# Fitting a helical minibinder to an aromatic patch on a CatB-related O-acetyltransferase

The site on this bacterial CatB-related O-acetyltransferase posed a problem of mixed chemistry. A binder had to cover aromatic side chains on a short helix and prolines in a nearby loop while accommodating the polar and charged groups among them.

Target sequence: MRSATARDFMSKYHGVDVGAYSYGDCFDPAIIPPGISIGRYVSIARGVRMFTQNHPLDRVSTHPFFYEACPGVSATADLPPGHLEIGHDVWLGCNAIITPGCHRIGNGAVIGAGAVVTRDVPAYAIVAGSPAKTIRDRFTPAQAERLEASEWWNLSEAEVRARMPEFTALLSSHE

Starting 65-residue minibinder: SEEAKEVEELRELLSFLRMSADYWFKKYPKSKSKAKKKKYIEEMKKDLYKLFPNNPELIDEVLDA

This is the structural model for those sequences.
Amino acid sequence: MRSATARDFMSKYHGVDVGAYSYGDCFDPAIIPPGISIGRYVSIARGVRMFTQNHPLDRVSTHPFFYEACPGVSATADLPPGHLEIGHDVWLGCNAIITPGCHRIGNGAVIGAGAVVTRDVPAYAIVAGSPAKTIRDRFTPAQAERLEASEWWNLSEAEVRARMPEFTALLSSHE
Amino acid sequence: SEEAKEVEELRELLSFLRMSADYWFKKYPKSKSKAKKKKYIEEMKKDLYKLFPNNPELIDEVLDA
């Protein structure tokens, strides 16, 4: 878990926003590209990689020579900036790969170990495989709606611990 | 000690920031990127001097390398 100072500098100077109580060992400029925001209470396992840009597929070649701004070859600007938003309470399993086709991973989603995510993941969905597919949801729609409304992730660890019975009750079976 | 912990934290942050600067300016031709990289590093230094006023020489040592 990074200090508040480290998160501020990472946001300002590398373009990566990370909420409190989130952790992982991918927060290295050589590993994580800019254009990524990560919510609170996110768990990022070892070996997770996130990518925000693909080479264009509609040029003579996919080599950067054919799409990077270069006088005499291309008059257009370089590729548009990429982006990815990861919500709160997401778990990214060991060695998962998030490809540029994914722009949003919803709150409470789970990305299985070794999954290759090629499109957006809905809140509370569990996805796995390559390409990743939804296996199931963590909760019924009613349970997910109550958790979303609670916004429990805006609380500190101490506040969550003190109110744990209240949050546990949101998962009651009366749909 | 508290001073030693602050210096260790500052060294880790400086390593991160140096690597971030290298990331942003590897994609540009060397002639175009030198002035931009220098300006980017000077902005970092201003923020760091405010937050770590007792260690200006360490900030300069790592970021000017």

All structures and binding outcomes described here were predicted, and none was measured.

In the starting design, binder L13, L17, L48 and L51 surrounded target F9. On the binder's first helix, F16, M19, S20, Y23 and W24 spanned target M10, Y13, H14, P29 and P34. On its second, Y40, E43, M44 and D47 converged on target Y13. This design was the initial lead, and each variant was built from, and compared with, the current lead.

## The aromatic patch and its rim

According to the model, M19K+M44Q likely enhanced binding. On the first helix, K19 kept methionine's contact with target P29 and added a salt bridge to target D28. On the second, Q44 still lay against target Y13 and gained a backbone hydrogen bond to it, while binder L13 reached target A6. Lysine's aliphatic stem and charged tip plausibly suited a proline beside an aspartate, although neither substitution was tested alone. Both were carried forward.

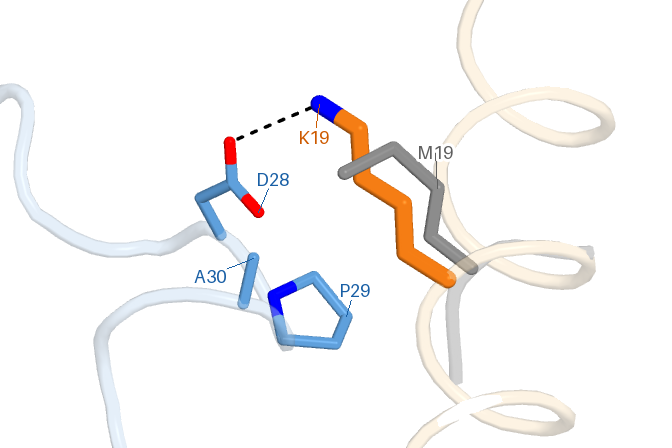
M19K beside target D28, P29 and A30, with the old side chain in gray, the new one in orange and target residues in blue. In every panel, a dashed line is a polar contact in that particular model; the discussion ignores those that don't recur across predictions.

In the computational screen, L51E was predicted to weaken binding greatly. This second-helix leucine had rested against target F9, and with glutamate the binder could not be placed reliably. A carboxylate probably paid too much to shed its water beside a nonpolar ring.

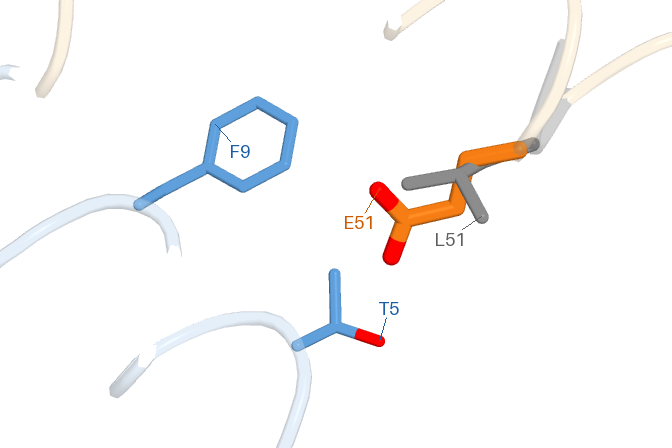
L51E near target T5 and F9, with the variant superimposed on the earlier design's pose.

Between S20A and the current lead, the predicted advantage lay with the lead. On the first helix, S20 had hydrogen-bonded to target H14 and the backbone of target Y13. Alanine kept only the contact with target P29, and binder W24 also parted from target H14. In this setting, the hydroxyl appeared to help seat the helix.

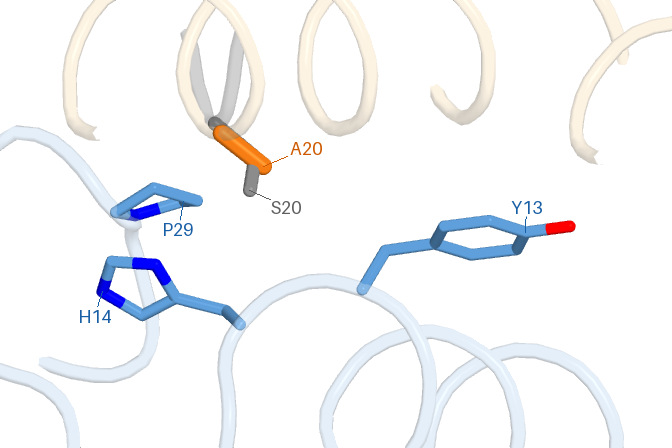
S20A with target Y13, H14 and P29.

What L48I did to predicted binding was reduce it sharply. L48 had contacted target F9 from the second helix, whereas the variant had no dependable binding mode. Isoleucine is similarly hydrophobic but branches closer to the backbone, which suggested that shape mattered here.

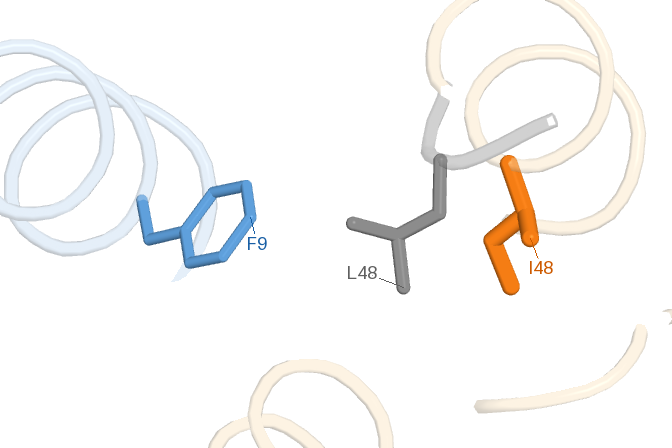
L48I next to target F9.

S20Y+Y23F came out far worse than the current lead in the calculations. These first-helix residues had both touched target H14, with Y23 also covering target P34, and no convincing complex remained. Tyrosine may have been too large for the serine's space, but the loss of the hydroxyl at position 23 was not assessed separately.

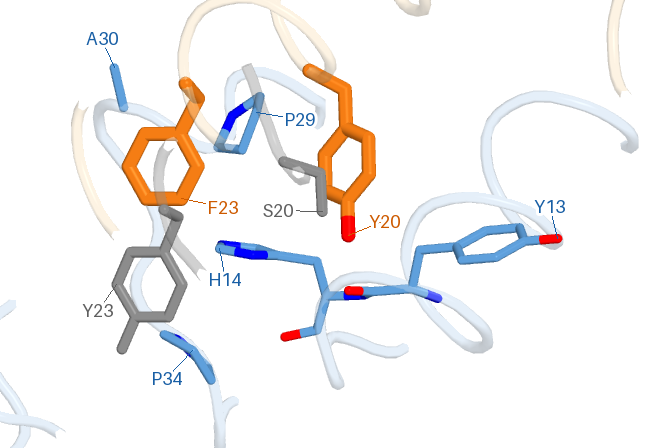
S20Y+Y23F among target Y13, H14, P29, A30 and P34.

The model indicated that S15E+K19G+N54D likely diminished binding severely. Neither first-helix S15 nor loop residue N54 had made a steady target contact, but K19 had paired with target D28. The variant's placement was uncertain. Glycine removed that positive charge and may have loosened the helix, while the added acids may have repelled the target's aspartate.

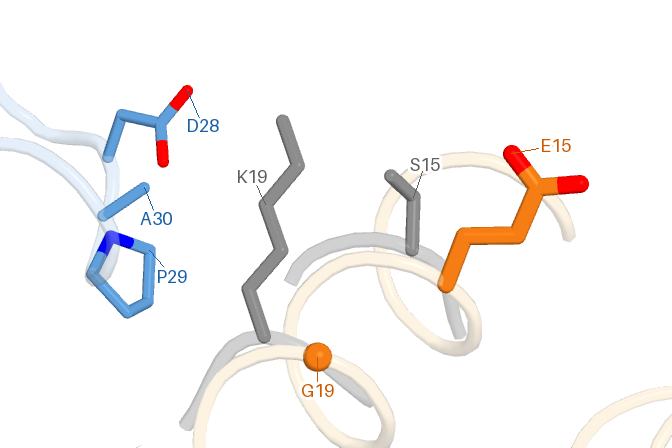
K19G and S15E near target D28, P29 and A30, overlaid on the earlier design's pose.

E43F+L48F was predicted to weaken binding. On the second helix, E43 had made a backbone hydrogen bond to target Y13, and L48 had lain against target F9. No trustworthy arrangement emerged with the phenylalanines. Rigid rings may have crowded this face, though either substitution could have been responsible.

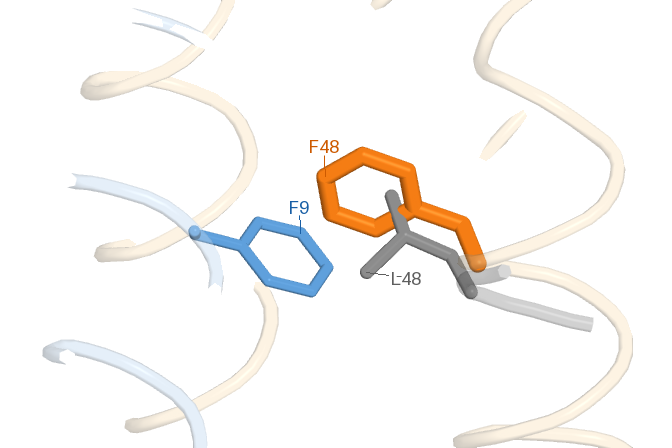
L48F beside target F9.

Set against S20A+K27N+Y49R, the current lead held a large computed advantage. The variant, which found no well-defined position, lacked both the S20 hydroxyl and the loop lysine that had formed a salt bridge with target D78. Second-helix Y49 had no persistent target contact. Because S20A alone had cost less, the other substitutions probably added to the harm.

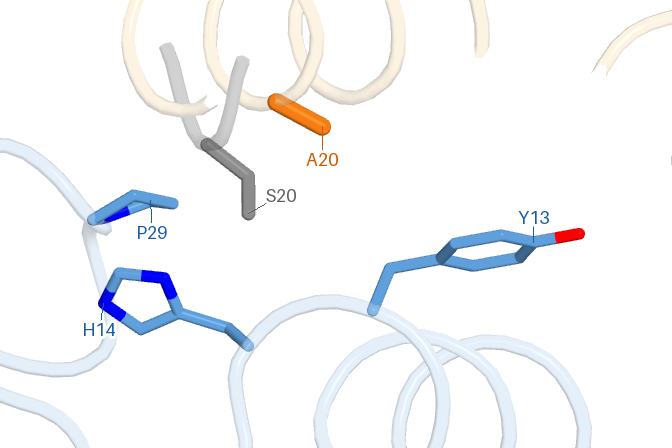
S20A near target Y13, H14 and P29, with the variant placed on the earlier design's pose.

## Around the target's tyrosine and histidine

The modelled effect of S20G+Y40L+D47N was to reduce binding markedly. Binder S20 and Y40 had hydrogen-bonded to the backbone of target Y13, while binder D47 had bonded to that tyrosine, touched target F9 and paired with target K12. The replacements removed the hydroxyls and the charge together, leaving no reliable complex from which to apportion the loss.

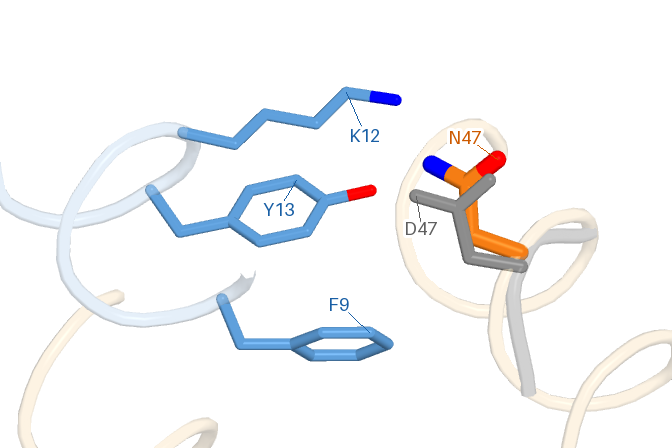
D47N with target F9, K12 and Y13, superimposed on the earlier design's pose.

For E43P, computed binding was far worse than for the current lead. E43 had engaged target Y13 through its backbone, and the variant could not be positioned with confidence. Proline lacks an amide hydrogen and tends to kink helices, so it probably distorted this part of the second helix.

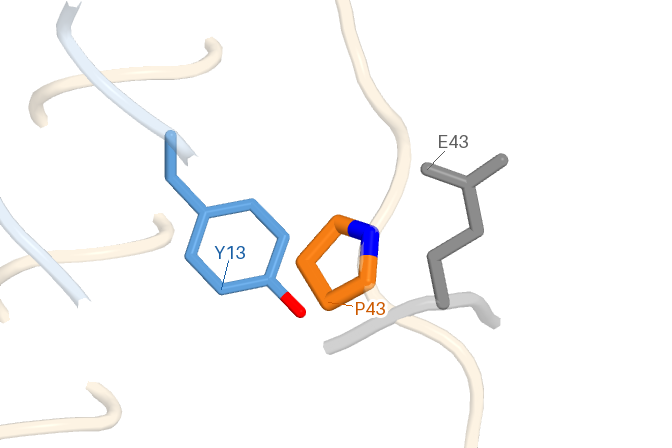
E43P beside target Y13.

Judging by the model, K27E+L48Q likely diminished binding greatly, and the bound geometry became uncertain. K27E put a negative charge where the binder's loop had paired with target D78, and L48Q put a polar amide where leucine had met target F9. Repulsion, poorer nonpolar packing or both could have accounted for the result.

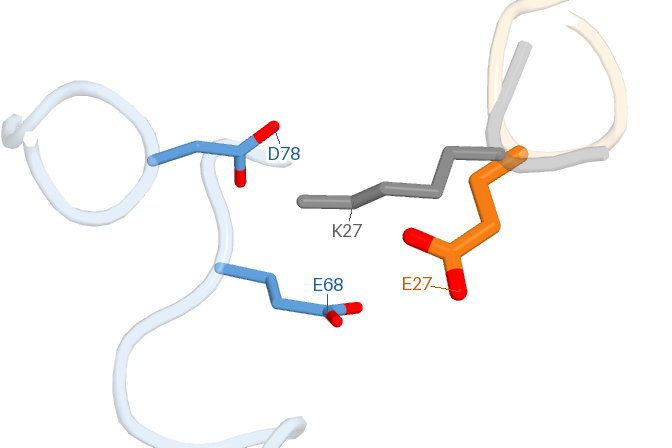
K27E near target E68 and D78, overlaid on the earlier design's pose.

In the screen, W24M was predicted to weaken binding substantially. Near the end of the first helix, tryptophan had covered target H14 and P34 and hydrogen-bonded to the backbone of target Y13. The methionine variant gave no credible complex. With the neighbouring residues unchanged, a flexible thioether apparently could not stand in for the indole.

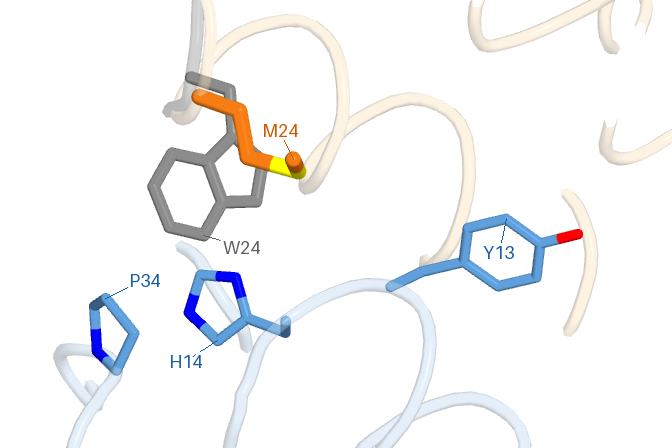
W24M with target Y13, H14 and P34, shown on the earlier design's pose.

The comparison of F16A with the current lead strongly favored the lead in predicted binding. From the first helix, F16 had nestled against target F9, M10 and P29, whereas the variant had no settled placement. A methyl group was probably too small to fill this hydrophobic space.

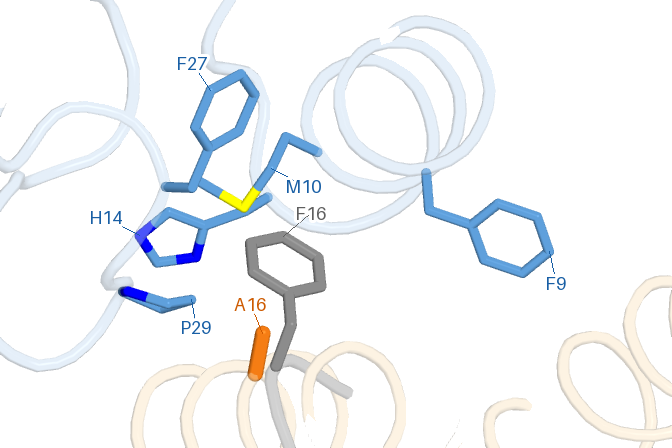
F16A among target F9, M10, H14, F27 and P29.

What E43W+Q44F+D47N did to modelled binding was lower it steeply. Each of these second-helix positions had hydrogen-bonded to target Y13, and the new contacts could not be established. The large rings may have obstructed the tyrosine, while asparagine gave up the salt bridge to target K12. Their separate costs remained unknown.

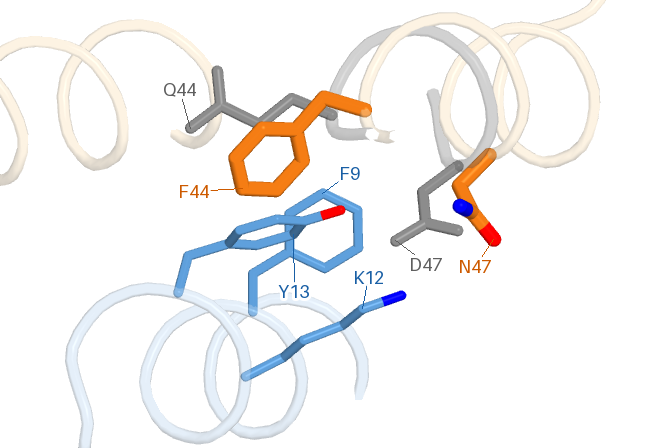
D47N and Q44F near target F9, K12 and Y13, superimposed on the earlier design's pose.

## Along the binder's first helix

F16I+S20A+W24R came out far better than the current lead in predicted binding. I16 kept phenylalanine's contacts with target F9, M10 and P29 and added target A6. A20 gave up serine's hydrogen bonds but sat against target Y13, H14 and P29. R24 only grazed target Y13, losing tryptophan's hydrogen bond and packing. Binder Y40 and E43 also lost their hold on that tyrosine.

The contacts alone did not explain so large a gain. S20A had been unfavorable by itself, as had different replacements at positions 16 and 24, so the combination may have let the helix settle in a way that no single change allowed. All three substitutions were carried forward.

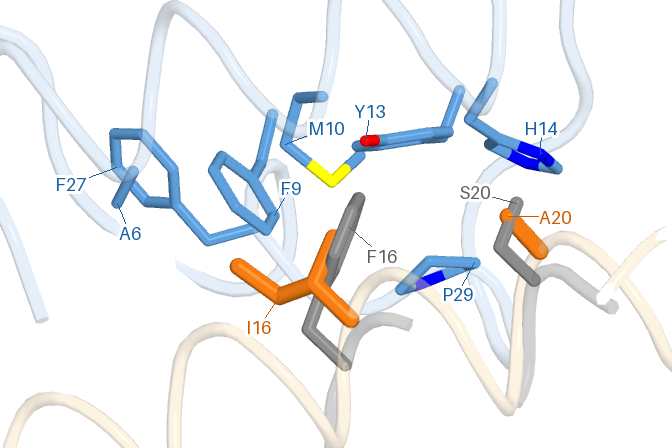
F16I and S20A with target A6, F9, M10, Y13, H14, F27 and P29.

The model suggested that E9I likely diminished binding. Neither glutamate nor isoleucine at this first-helix position touched the target consistently, so the contacts offered no explanation. An effect on the binder's own helix was possible.

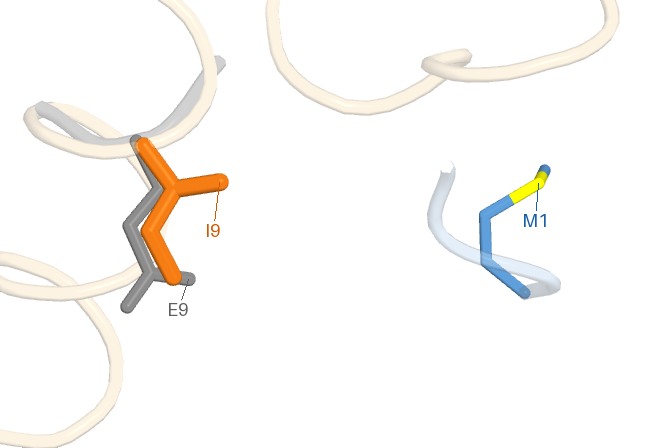
E9I and target M1.

E9L+K19Y+L48A was predicted to weaken binding greatly. Binder L9 reached target M1, and Y19 lay on target P29 and A30 but forfeited the salt bridge to target D28. A48 no longer reached target F9, and binder A20 left target P29. Binder E12 did gain a salt bridge to target R2, and binder Y40 regained its hydrogen bond and packing with target Y13, but these additions apparently did not offset the losses.

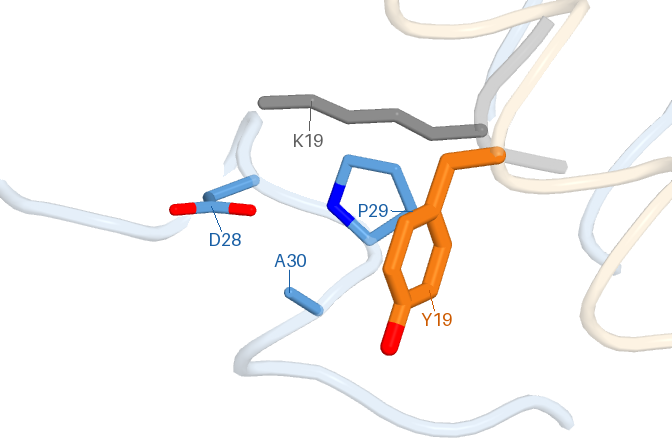
K19Y beside target D28, P29 and A30.

## Along the binder's second helix

Between Y40F and the current lead, the predicted advantage went to the variant. Y40 had only brushed target Y13, whereas F40 packed against it. Binder E43 and Q44 recovered their backbone hydrogen bonds to that tyrosine and D47 regained contact with target F9, although I16 lost target F9 and A20 lost target H14. The hydroxyl had no longer been bonding to the target, and removing it plausibly let the ring sit closer. Y40F was carried forward.

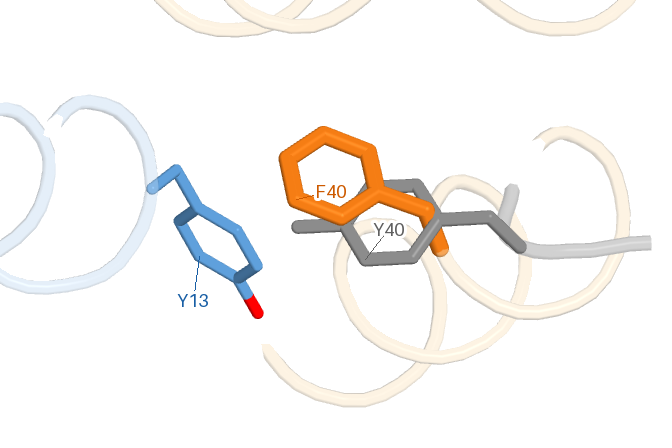
Y40F next to target Y13.

The computed effect of D47Q was to reduce binding sharply. Aspartate had touched target F9, paired with target K12 and hydrogen-bonded to target Y13, whereas glutamine made no lasting contact. Binder F40 lost its packing on that tyrosine, and E43 and Q44 their hydrogen bonds to it. On the first helix, I16 regained target F9, A20 regained target H14 and R24 bonded to the backbone of target Y13, without making up the loss. The short, charged side chain appeared to anchor the second helix, and it was retained.

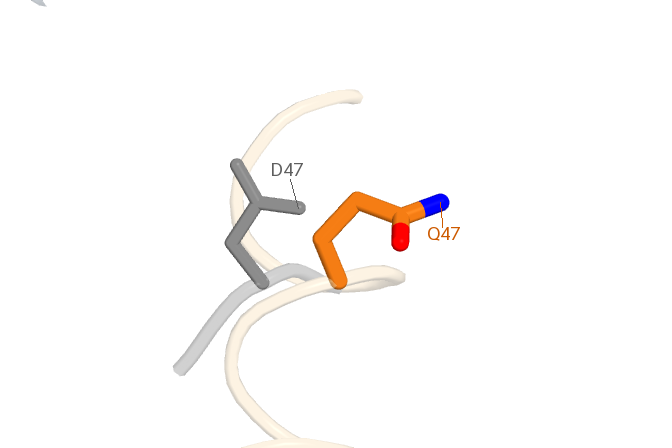
D47Q, with the old binder superimposed on the new pose and no target residue near enough to be drawn.

## The interface as a whole

The best design overall carried F16I+M19K+S20A+W24R+Y40F+M44Q. It was predicted to bind far better than the starting design, and its interface was modelled with confidence.

Final sequence: SEEAKEVEELRELLSILRKAADYRFKKYPKSKSKAKKKKFIEEQKKDLYKLFPNNPELIDEVLDA

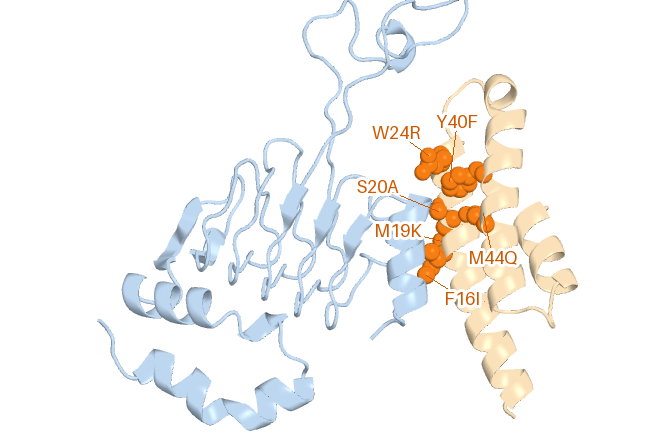
The final complex, with the target in pale blue, the binder in pale orange and side chains that differ from the start as orange spheres.

The predictions favored a binder that enclosed target F9 and Y13 in closely fitting nonpolar side chains. In the final design, binder leucines 13, 17 and 48 met target F9, while binder L17, A20, F40 and Q44 lay against target Y13, supported by backbone hydrogen bonds from positions 43 and 44. Binder Y23 covered target H14 and P34. Position 16 appeared to need a hydrophobic residue larger than alanine, with isoleucine favored together with A20 and R24. At the edges, the predictions favored complementary charges: most clearly aspartate at 47 facing target K12 and, on the evidence of combined substitutions only, lysine at 19 facing target D28.

They disfavored a carboxylate at binder position 51, proline at 43, loss of the charge at 47 and every variant that replaced leucine 48. Preferences at position 20, and possibly at 24 and 40, depended on the surrounding residues, so a substitution predicted to be harmful alone could still belong in a favorable combination.